# Side-chain swaps in a minibinder against a HEAT repeat protein

The target was a HEAT repeat domain-containing protein from Candidatus Micrarchaeota, possibly a single domain of it.

Target sequence: MSSAIGLKKDKLTAELKDADKRIKLARKGDYIALLKFIDNNSVSPEDKYSSILELLKITNSRQVGFRGLEYLISCINSKYSEEERMDRMRTMLKEIISQQLNSPMVRKAALAELETIG

Starting binder, 74 residues: PRERVRRLLRRLMRELRRAARELAKKGNEDAFFDFFVSLKRELKRAARRNGVSFREQQRFLYELRREYDRLISQ

The site lay on the target's helices and mixed nonpolar surface (Tyr31, Leu35, Phe66) with charged groups (Arg62, Arg67, Glu70, Glu113). The binder met it with its second and third helices. All structures and binding changes described here were predicted by computation, and none was observed experimentally. Each step applied its swaps to the best design so far and was compared with that design.

## Step 1: E29R/D69L

The binder's Glu29 formed a salt bridge with target Lys28. Its Asp69 hydrogen-bonded to target Tyr31, packed against Tyr31 and Leu35, and paired with Arg67. Under E29R/D69L, interaction was predicted to be strongly disfavoured, and no reliable pose emerged. Both swaps removed an acid facing a positive charge, so either could have been responsible.

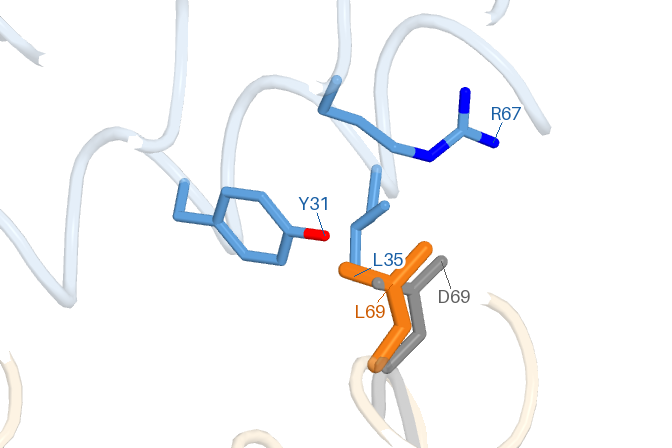
D69L overlaid on the earlier pose near target Tyr31, Leu35 and Arg67, with the old side chain gray, the new one orange and target residues blue. Here and below, any dashes link polar atoms that lie close in one sampled model; the discussion ignores those that don't recur across predictions.

## Step 2: R65K/D69S

On the binder's third helix, Arg65 lay against the like-charged target Arg67 and bridged to Glu70, a turn from Asp69 and its contacts with Tyr31, Leu35 and Arg67. In silico, R65K/D69S sharply lowered the expected affinity. The binder could not be placed with confidence. Lysine kept its position positive while serine removed an acid, perhaps leaving repulsion from Arg67 unbalanced.

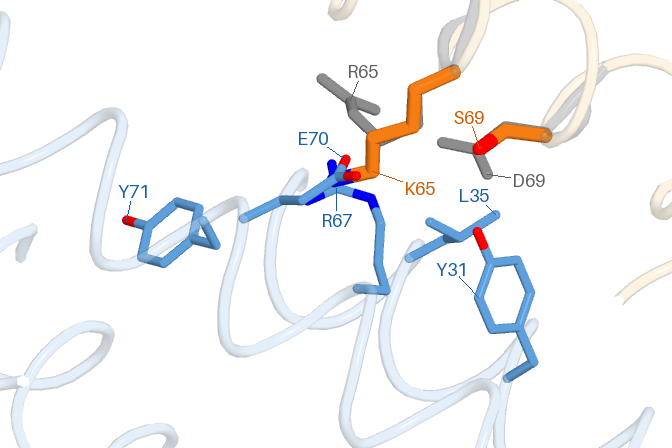
R65K/D69S overlaid on the earlier pose near target Tyr31, Arg67 and Glu70.

## Step 3: I72M

The binder's Ile72 rested against target Tyr31. In our computational screen, I72M was predicted to leave binding about unchanged, and it was not retained. Methionine covered the same ring, apparently offering nothing extra, while binder Glu29 lost its salt bridge to Lys28.

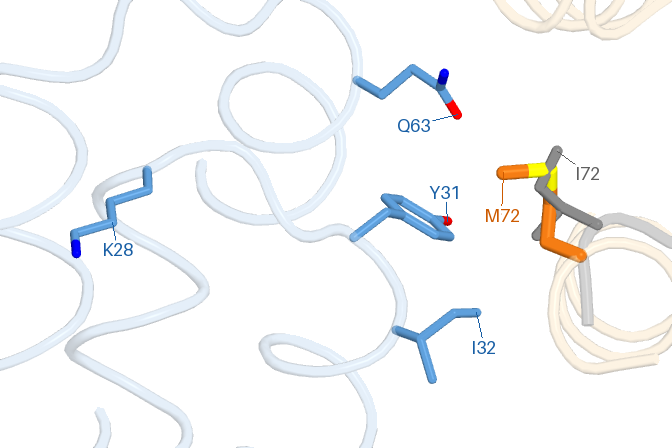
I72M beside target Lys28, Tyr31 and Ile32.

## Step 4: D69N

This swap changed only binder Asp69, the partner of target Tyr31, Leu35 and Arg67. Under D69N, the modelled interaction was heavily disfavoured, with no dependable pose. Asparagine nearly matches aspartate in shape but is neutral, which suggested that the carboxylate itself mattered. The leucine and serine variants fitted that reading.

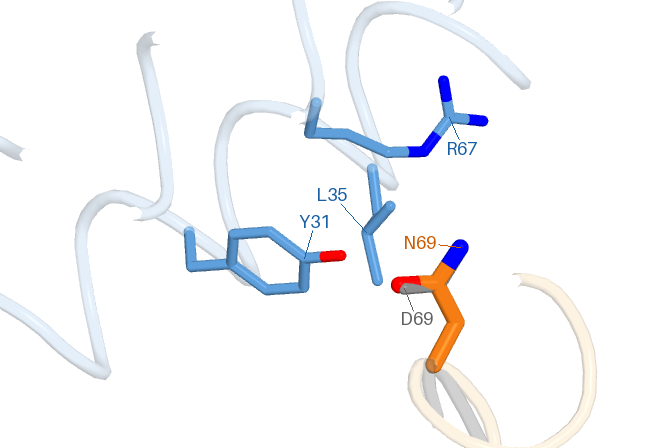
D69N overlaid on the earlier pose near target Tyr31, Leu35 and Arg67.

## Step 5: K40F

Lys40, on the binder's second helix, made a salt bridge with target Glu70. In silico, K40F raised the predicted affinity, and the variant became the best design so far. The new ring packed against target Phe66 and Glu70, and binder Phe36 also settled onto Phe66. Burying this aromatic surface probably outweighed the loss of the salt bridges from Lys40 and Arg65 to Glu70.

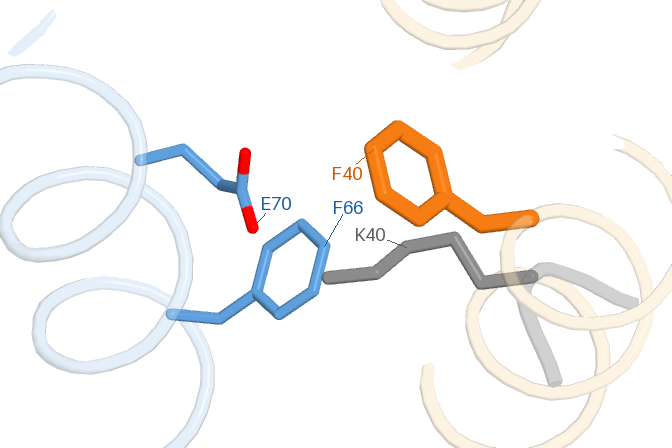
K40F beside target Phe66 and Glu70.

## Step 6: Q58R

Gln58, on the binder's third helix, had no lasting contact with the target. The screen predicted that Q58R would weaken binding, and it was set aside. Arginine only grazed target Ser74 and Ser78, so in this pose it seemed to bring a charge to the interface without finding a partner.

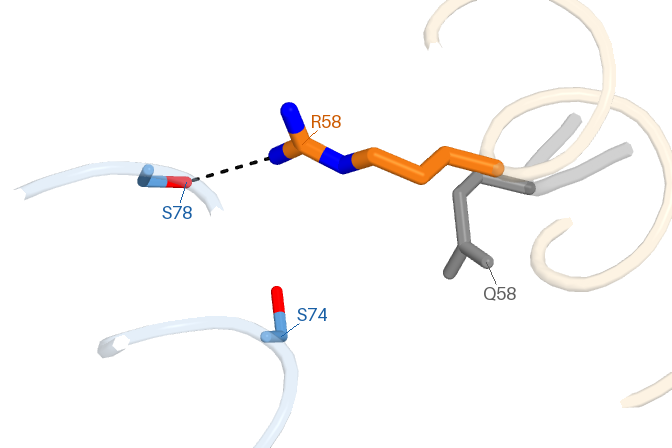
Q58R beside target Ser74 and Ser78.

## Step 7: K44R

The binder's Lys44 formed a salt bridge with target Glu113. Under K44R, interaction was predicted to be disfavoured, so lysine stayed. Arginine made the same salt bridge, and the contacts did not explain the decline.

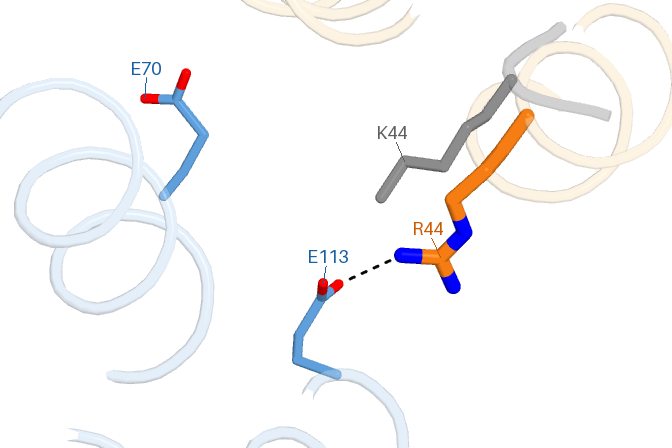
K44R beside target Glu70 and Glu113.

## Step 8: E29D

By now the binder's Glu29 only brushed target Lys28 and Gln63. In silico, E29D had little effect on expected affinity and was not kept. The shorter acid was just as marginal, as might be expected at the rim of an interface, although binder Ile72 gained packing against Lys28.

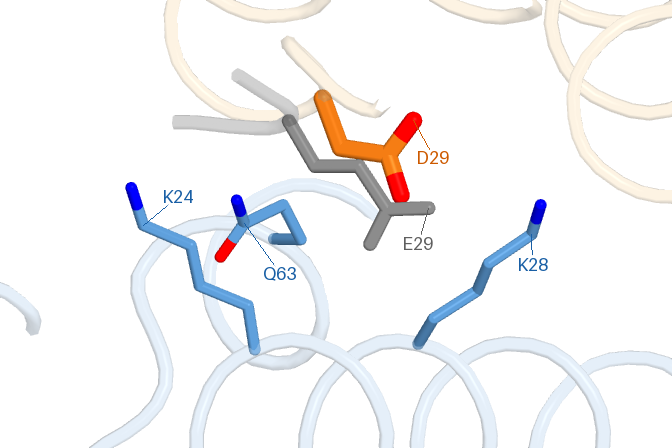
E29D beside target Lys28 and Gln63.

## Step 9: K44Y

Binder Lys44, still paired with target Glu113, was exchanged for an aromatic residue. In our screen, K44Y was predicted to weaken binding greatly. Tyrosine found no stable contact, and a restored bridge from binder Arg65 to Glu70 did not compensate. The position appeared to need a positive charge to meet Glu113.

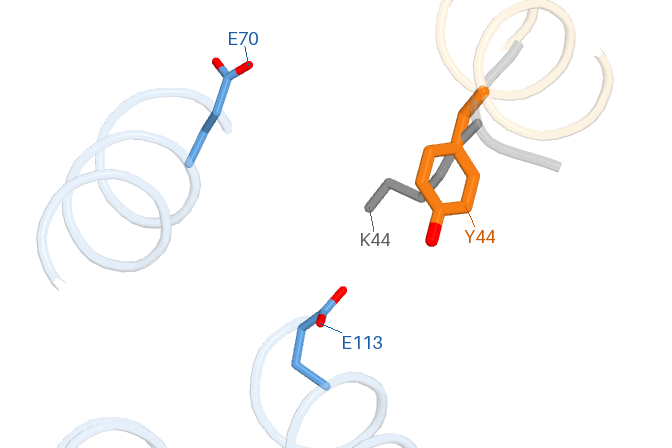
K44Y beside target Glu70 and Glu113.

## Step 10: I72Q/S73D

The binder's Ile72 packed against target Tyr31 and made a backbone hydrogen bond with Lys28, while its Ser73 lightly touched Ile32. Under I72Q/S73D, the computed interaction was strongly disfavoured. Glutamine left Tyr31 to hydrogen-bond with target Gln63, and aspartate held no contact. Lost nonpolar packing was a plausible cause, though the swaps were not separated.

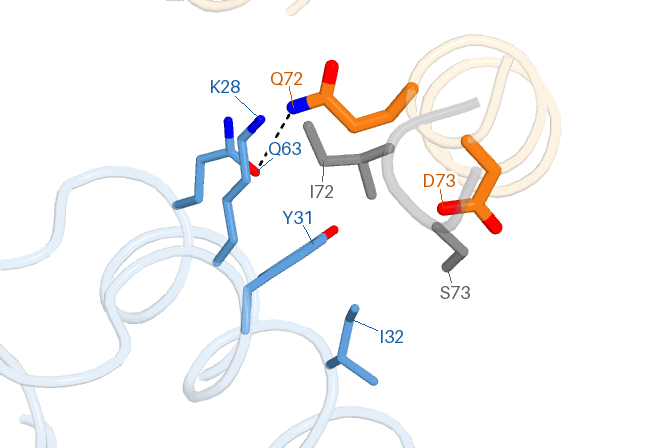
I72Q/S73D beside target Lys28, Tyr31, Ile32 and Gln63.

## Step 11: F40Q/I72S

Binder Phe40 covered target Phe66 and Glu70, and binder Ile72 lay against Tyr31 with its backbone bond to Lys28. In silico, F40Q/I72S caused a large fall in predicted affinity and left the pose uncertain. Placing polar residues at both sites probably stripped away hydrophobic packing, but the share of each was unknown.

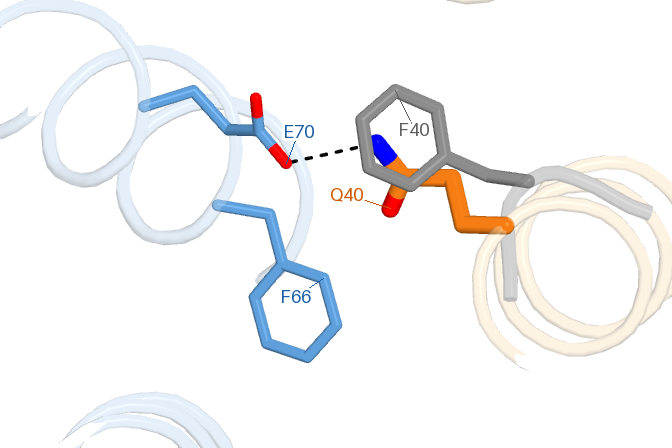
F40Q beside target Phe66 and Glu70.

## Step 12: F54Y

Phe54, on the binder's third helix, packed against target Asn77. The screen predicted that F54Y would strengthen binding, and it joined K40F in the best design so far. Tyrosine lay against target Met86 and Ile117 and hydrogen-bonded to Glu113, while binder Asp69 regained a salt bridge to Arg67 that had lapsed. The hydroxyl likely anchored the ring where nonpolar surface adjoined an acid.

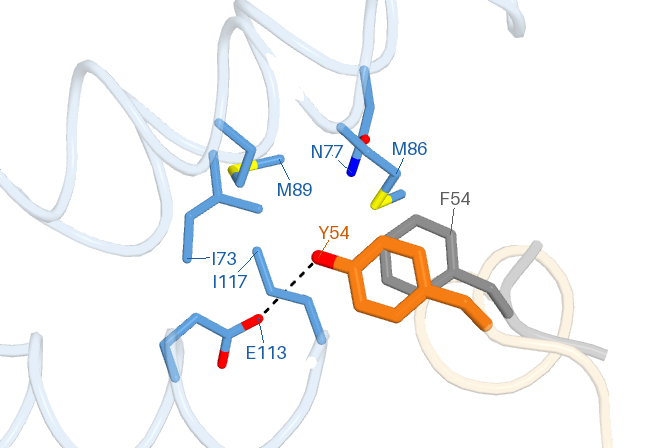
F54Y, with the old binder overlaid on the new pose, near target Asn77, Met86, Glu113 and Ile117.

## Step 13: K44R/I72M

The binder's Lys44 was paired with target Glu113, and its Ile72 rested on Tyr31. Under K44R/I72M, interaction was predicted to be much less favourable, and neither swap was kept. Both replacements held the same partners as before, so the contacts gave no account of so large a drop.

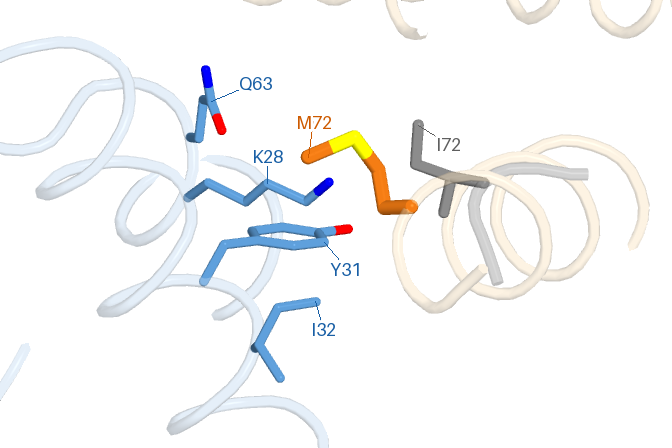
I72M beside target Lys28, Tyr31 and Ile32.

## Step 14: K44R/Q58R

Binder Lys44 bridged to target Glu113, and binder Gln58 now skimmed Ile73, Asn77 and Glu113. In silico, K44R/Q58R greatly raised the expected affinity, making this the best design so far. Arg44 kept the bridge to Glu113. Arg58 paired with Glu70 and Glu113 and packed against Ile73 and Glu113, while binder Tyr54 added contact with Thr116.

Each swap alone had been predicted to weaken binding before Tyr54 was present. That tyrosine may have seated the helix so that Arg58 could reach the acids, but neither arginine was tested alone in this setting, and the credit belonged to the pair.

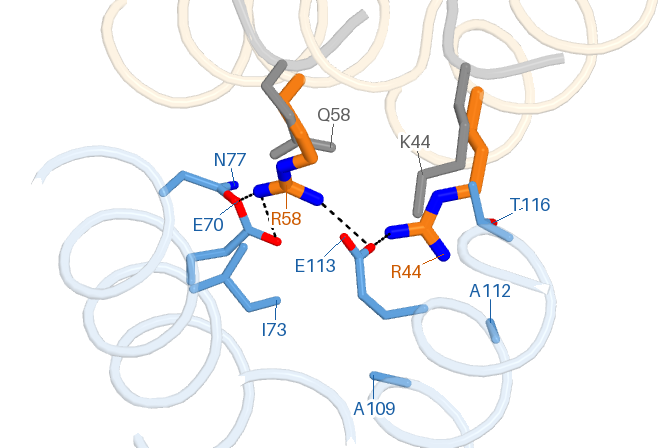
K44R/Q58R beside target Glu70, Ile73, Glu113 and Thr116.

## Step 15: R44K/R58S

The binder's Arg44 and Arg58 shared target Glu113, with Arg58 also engaging Glu70 and Ile73. In our screen, R44K/R58S was predicted to weaken binding severely. Lysine kept its salt bridge, but serine merely brushed Asn77. Binder Tyr54 lost its hold on Met86 and Glu113, and Val37 left target Met105, despite new salt bridges from binder Glu29 and Asp30. The arginines and tyrosine seemed to work as a network.

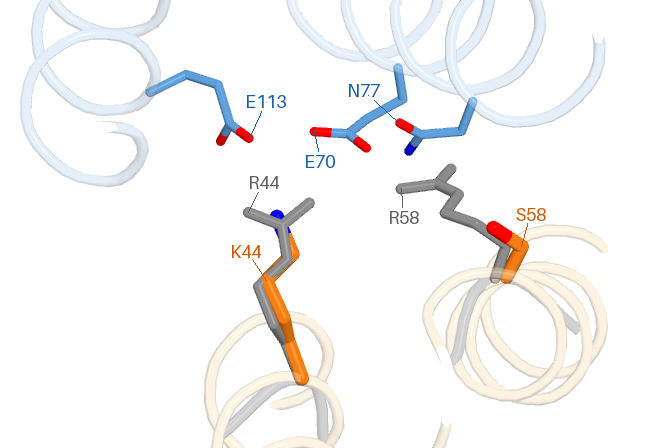
R44K/R58S, with the old binder overlaid on the new pose, near target Glu70, Asn77 and Glu113.

## Step 16: Y68K

The binder's Tyr68 packed against target Tyr31. Under Y68K, the modelled interaction was strongly disfavoured. Lysine hydrogen-bonded to Tyr31 and Gln63, but the pose shifted, and binder Phe33 and Val37 came away from target Met105. Contact between the tyrosine rings had probably helped to position the whole binder.

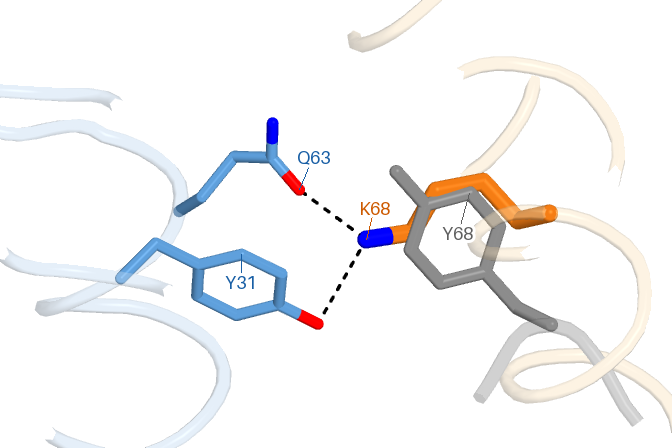
Y68K beside target Tyr31 and Gln63.

## Step 17: I72F

Binder Ile72 now nestled against target Tyr31 and Ile32. In silico, I72F lowered the predicted affinity by a wide margin. Phenylalanine touched Lys28, Tyr31 and Gln63 but not Ile32. Binder Asp30 exchanged its hydrogen bond to Gln63 for a bridge to Arg62, and Arg58 lost its packing on Ile73. The ring may have been too bulky to fit without disturbing other contacts.

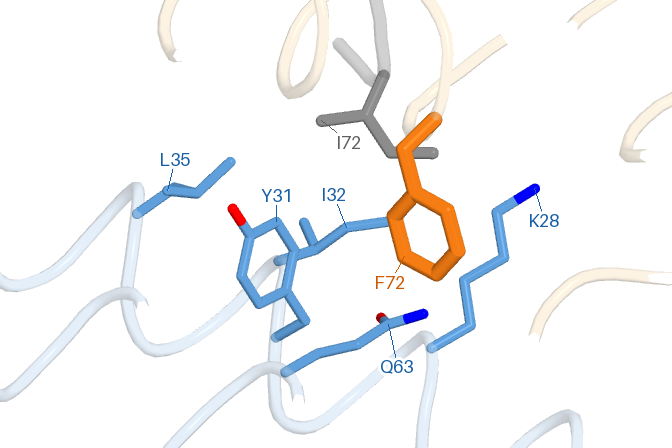
I72F beside target Lys28, Tyr31, Ile32 and Gln63.

## Step 18: R65V/I72M

The binder's Arg65 lay against target Arg67, and its Ile72 against Tyr31 and Ile32. The screen predicted that R65V/I72M would weaken binding greatly, and it yielded no trustworthy pose. Removing an apparent charge clash thus brought no benefit in this pairing. Valine may have been too short to preserve the packing, though methionine could also have contributed.

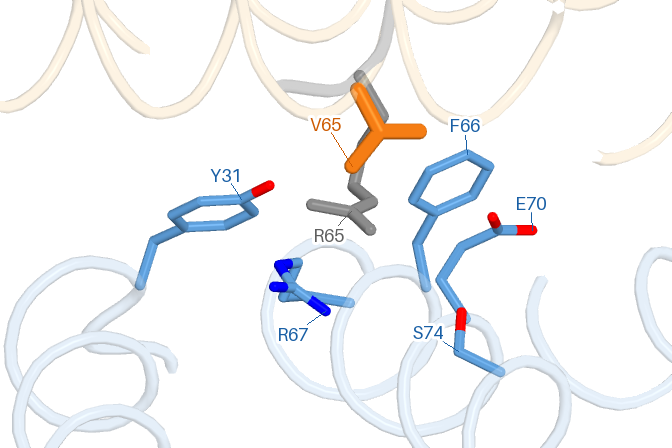
R65V overlaid on the earlier pose near target Phe66, Arg67 and Glu70.

## The final design

The best design overall came from step 14 and carried K40F/K44R/F54Y/Q58R. It was predicted to bind far better than the starting design, with a confidently modelled interface.

Final sequence: PRERVRRLLRRLMRELRRAARELAKKGNEDAFFDFFVSLFRELRRAARRNGVSYREQRRFLYELRREYDRLISQ

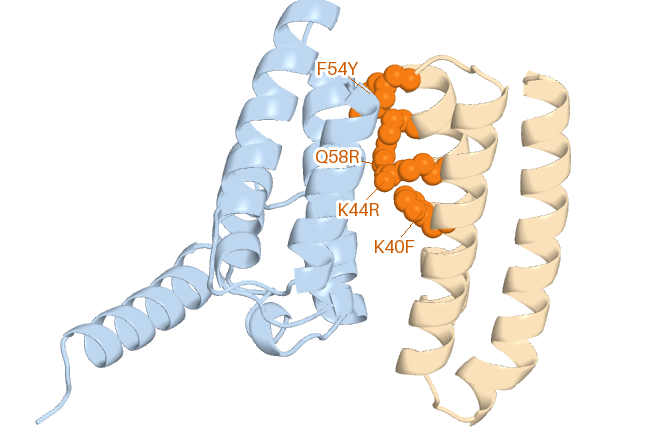
The final complex, with the target pale blue, the binder pale orange and side chains that differ from the start as orange spheres.

## What the target wanted from a binder

Around target Phe66 and Met105, the predictions favoured nonpolar cover. Phenylalanine at binder position 40 joined Phe33, Phe36 and Val37 there, with Asp30 and Asp34 meeting target Gln63 and Arg62 alongside.

Around target Glu70 and Glu113, they favoured tyrosine at binder position 54, packing on Met86 and Ile117 while supplying a hydrogen bond, and arginines at 44 and 58. These arginines improved predicted binding only when introduced together with Tyr54 in place.

Around target Tyr31, they favoured the binder's original residues: an aromatic ring at 68, aspartate at 69 facing Arg67, and a medium-sized aliphatic side chain at 72, preferably isoleucine. Arg65 also stayed, although it was never changed alone.

The changes to avoid were neutralising position 69, removing the positive charge at 44, and placing lysine at 68 or a bulky ring at 72. Variants with polar residues at 72, glutamine at 40 or serine at 58 were also predicted to bind much more weakly, though each carried a second swap.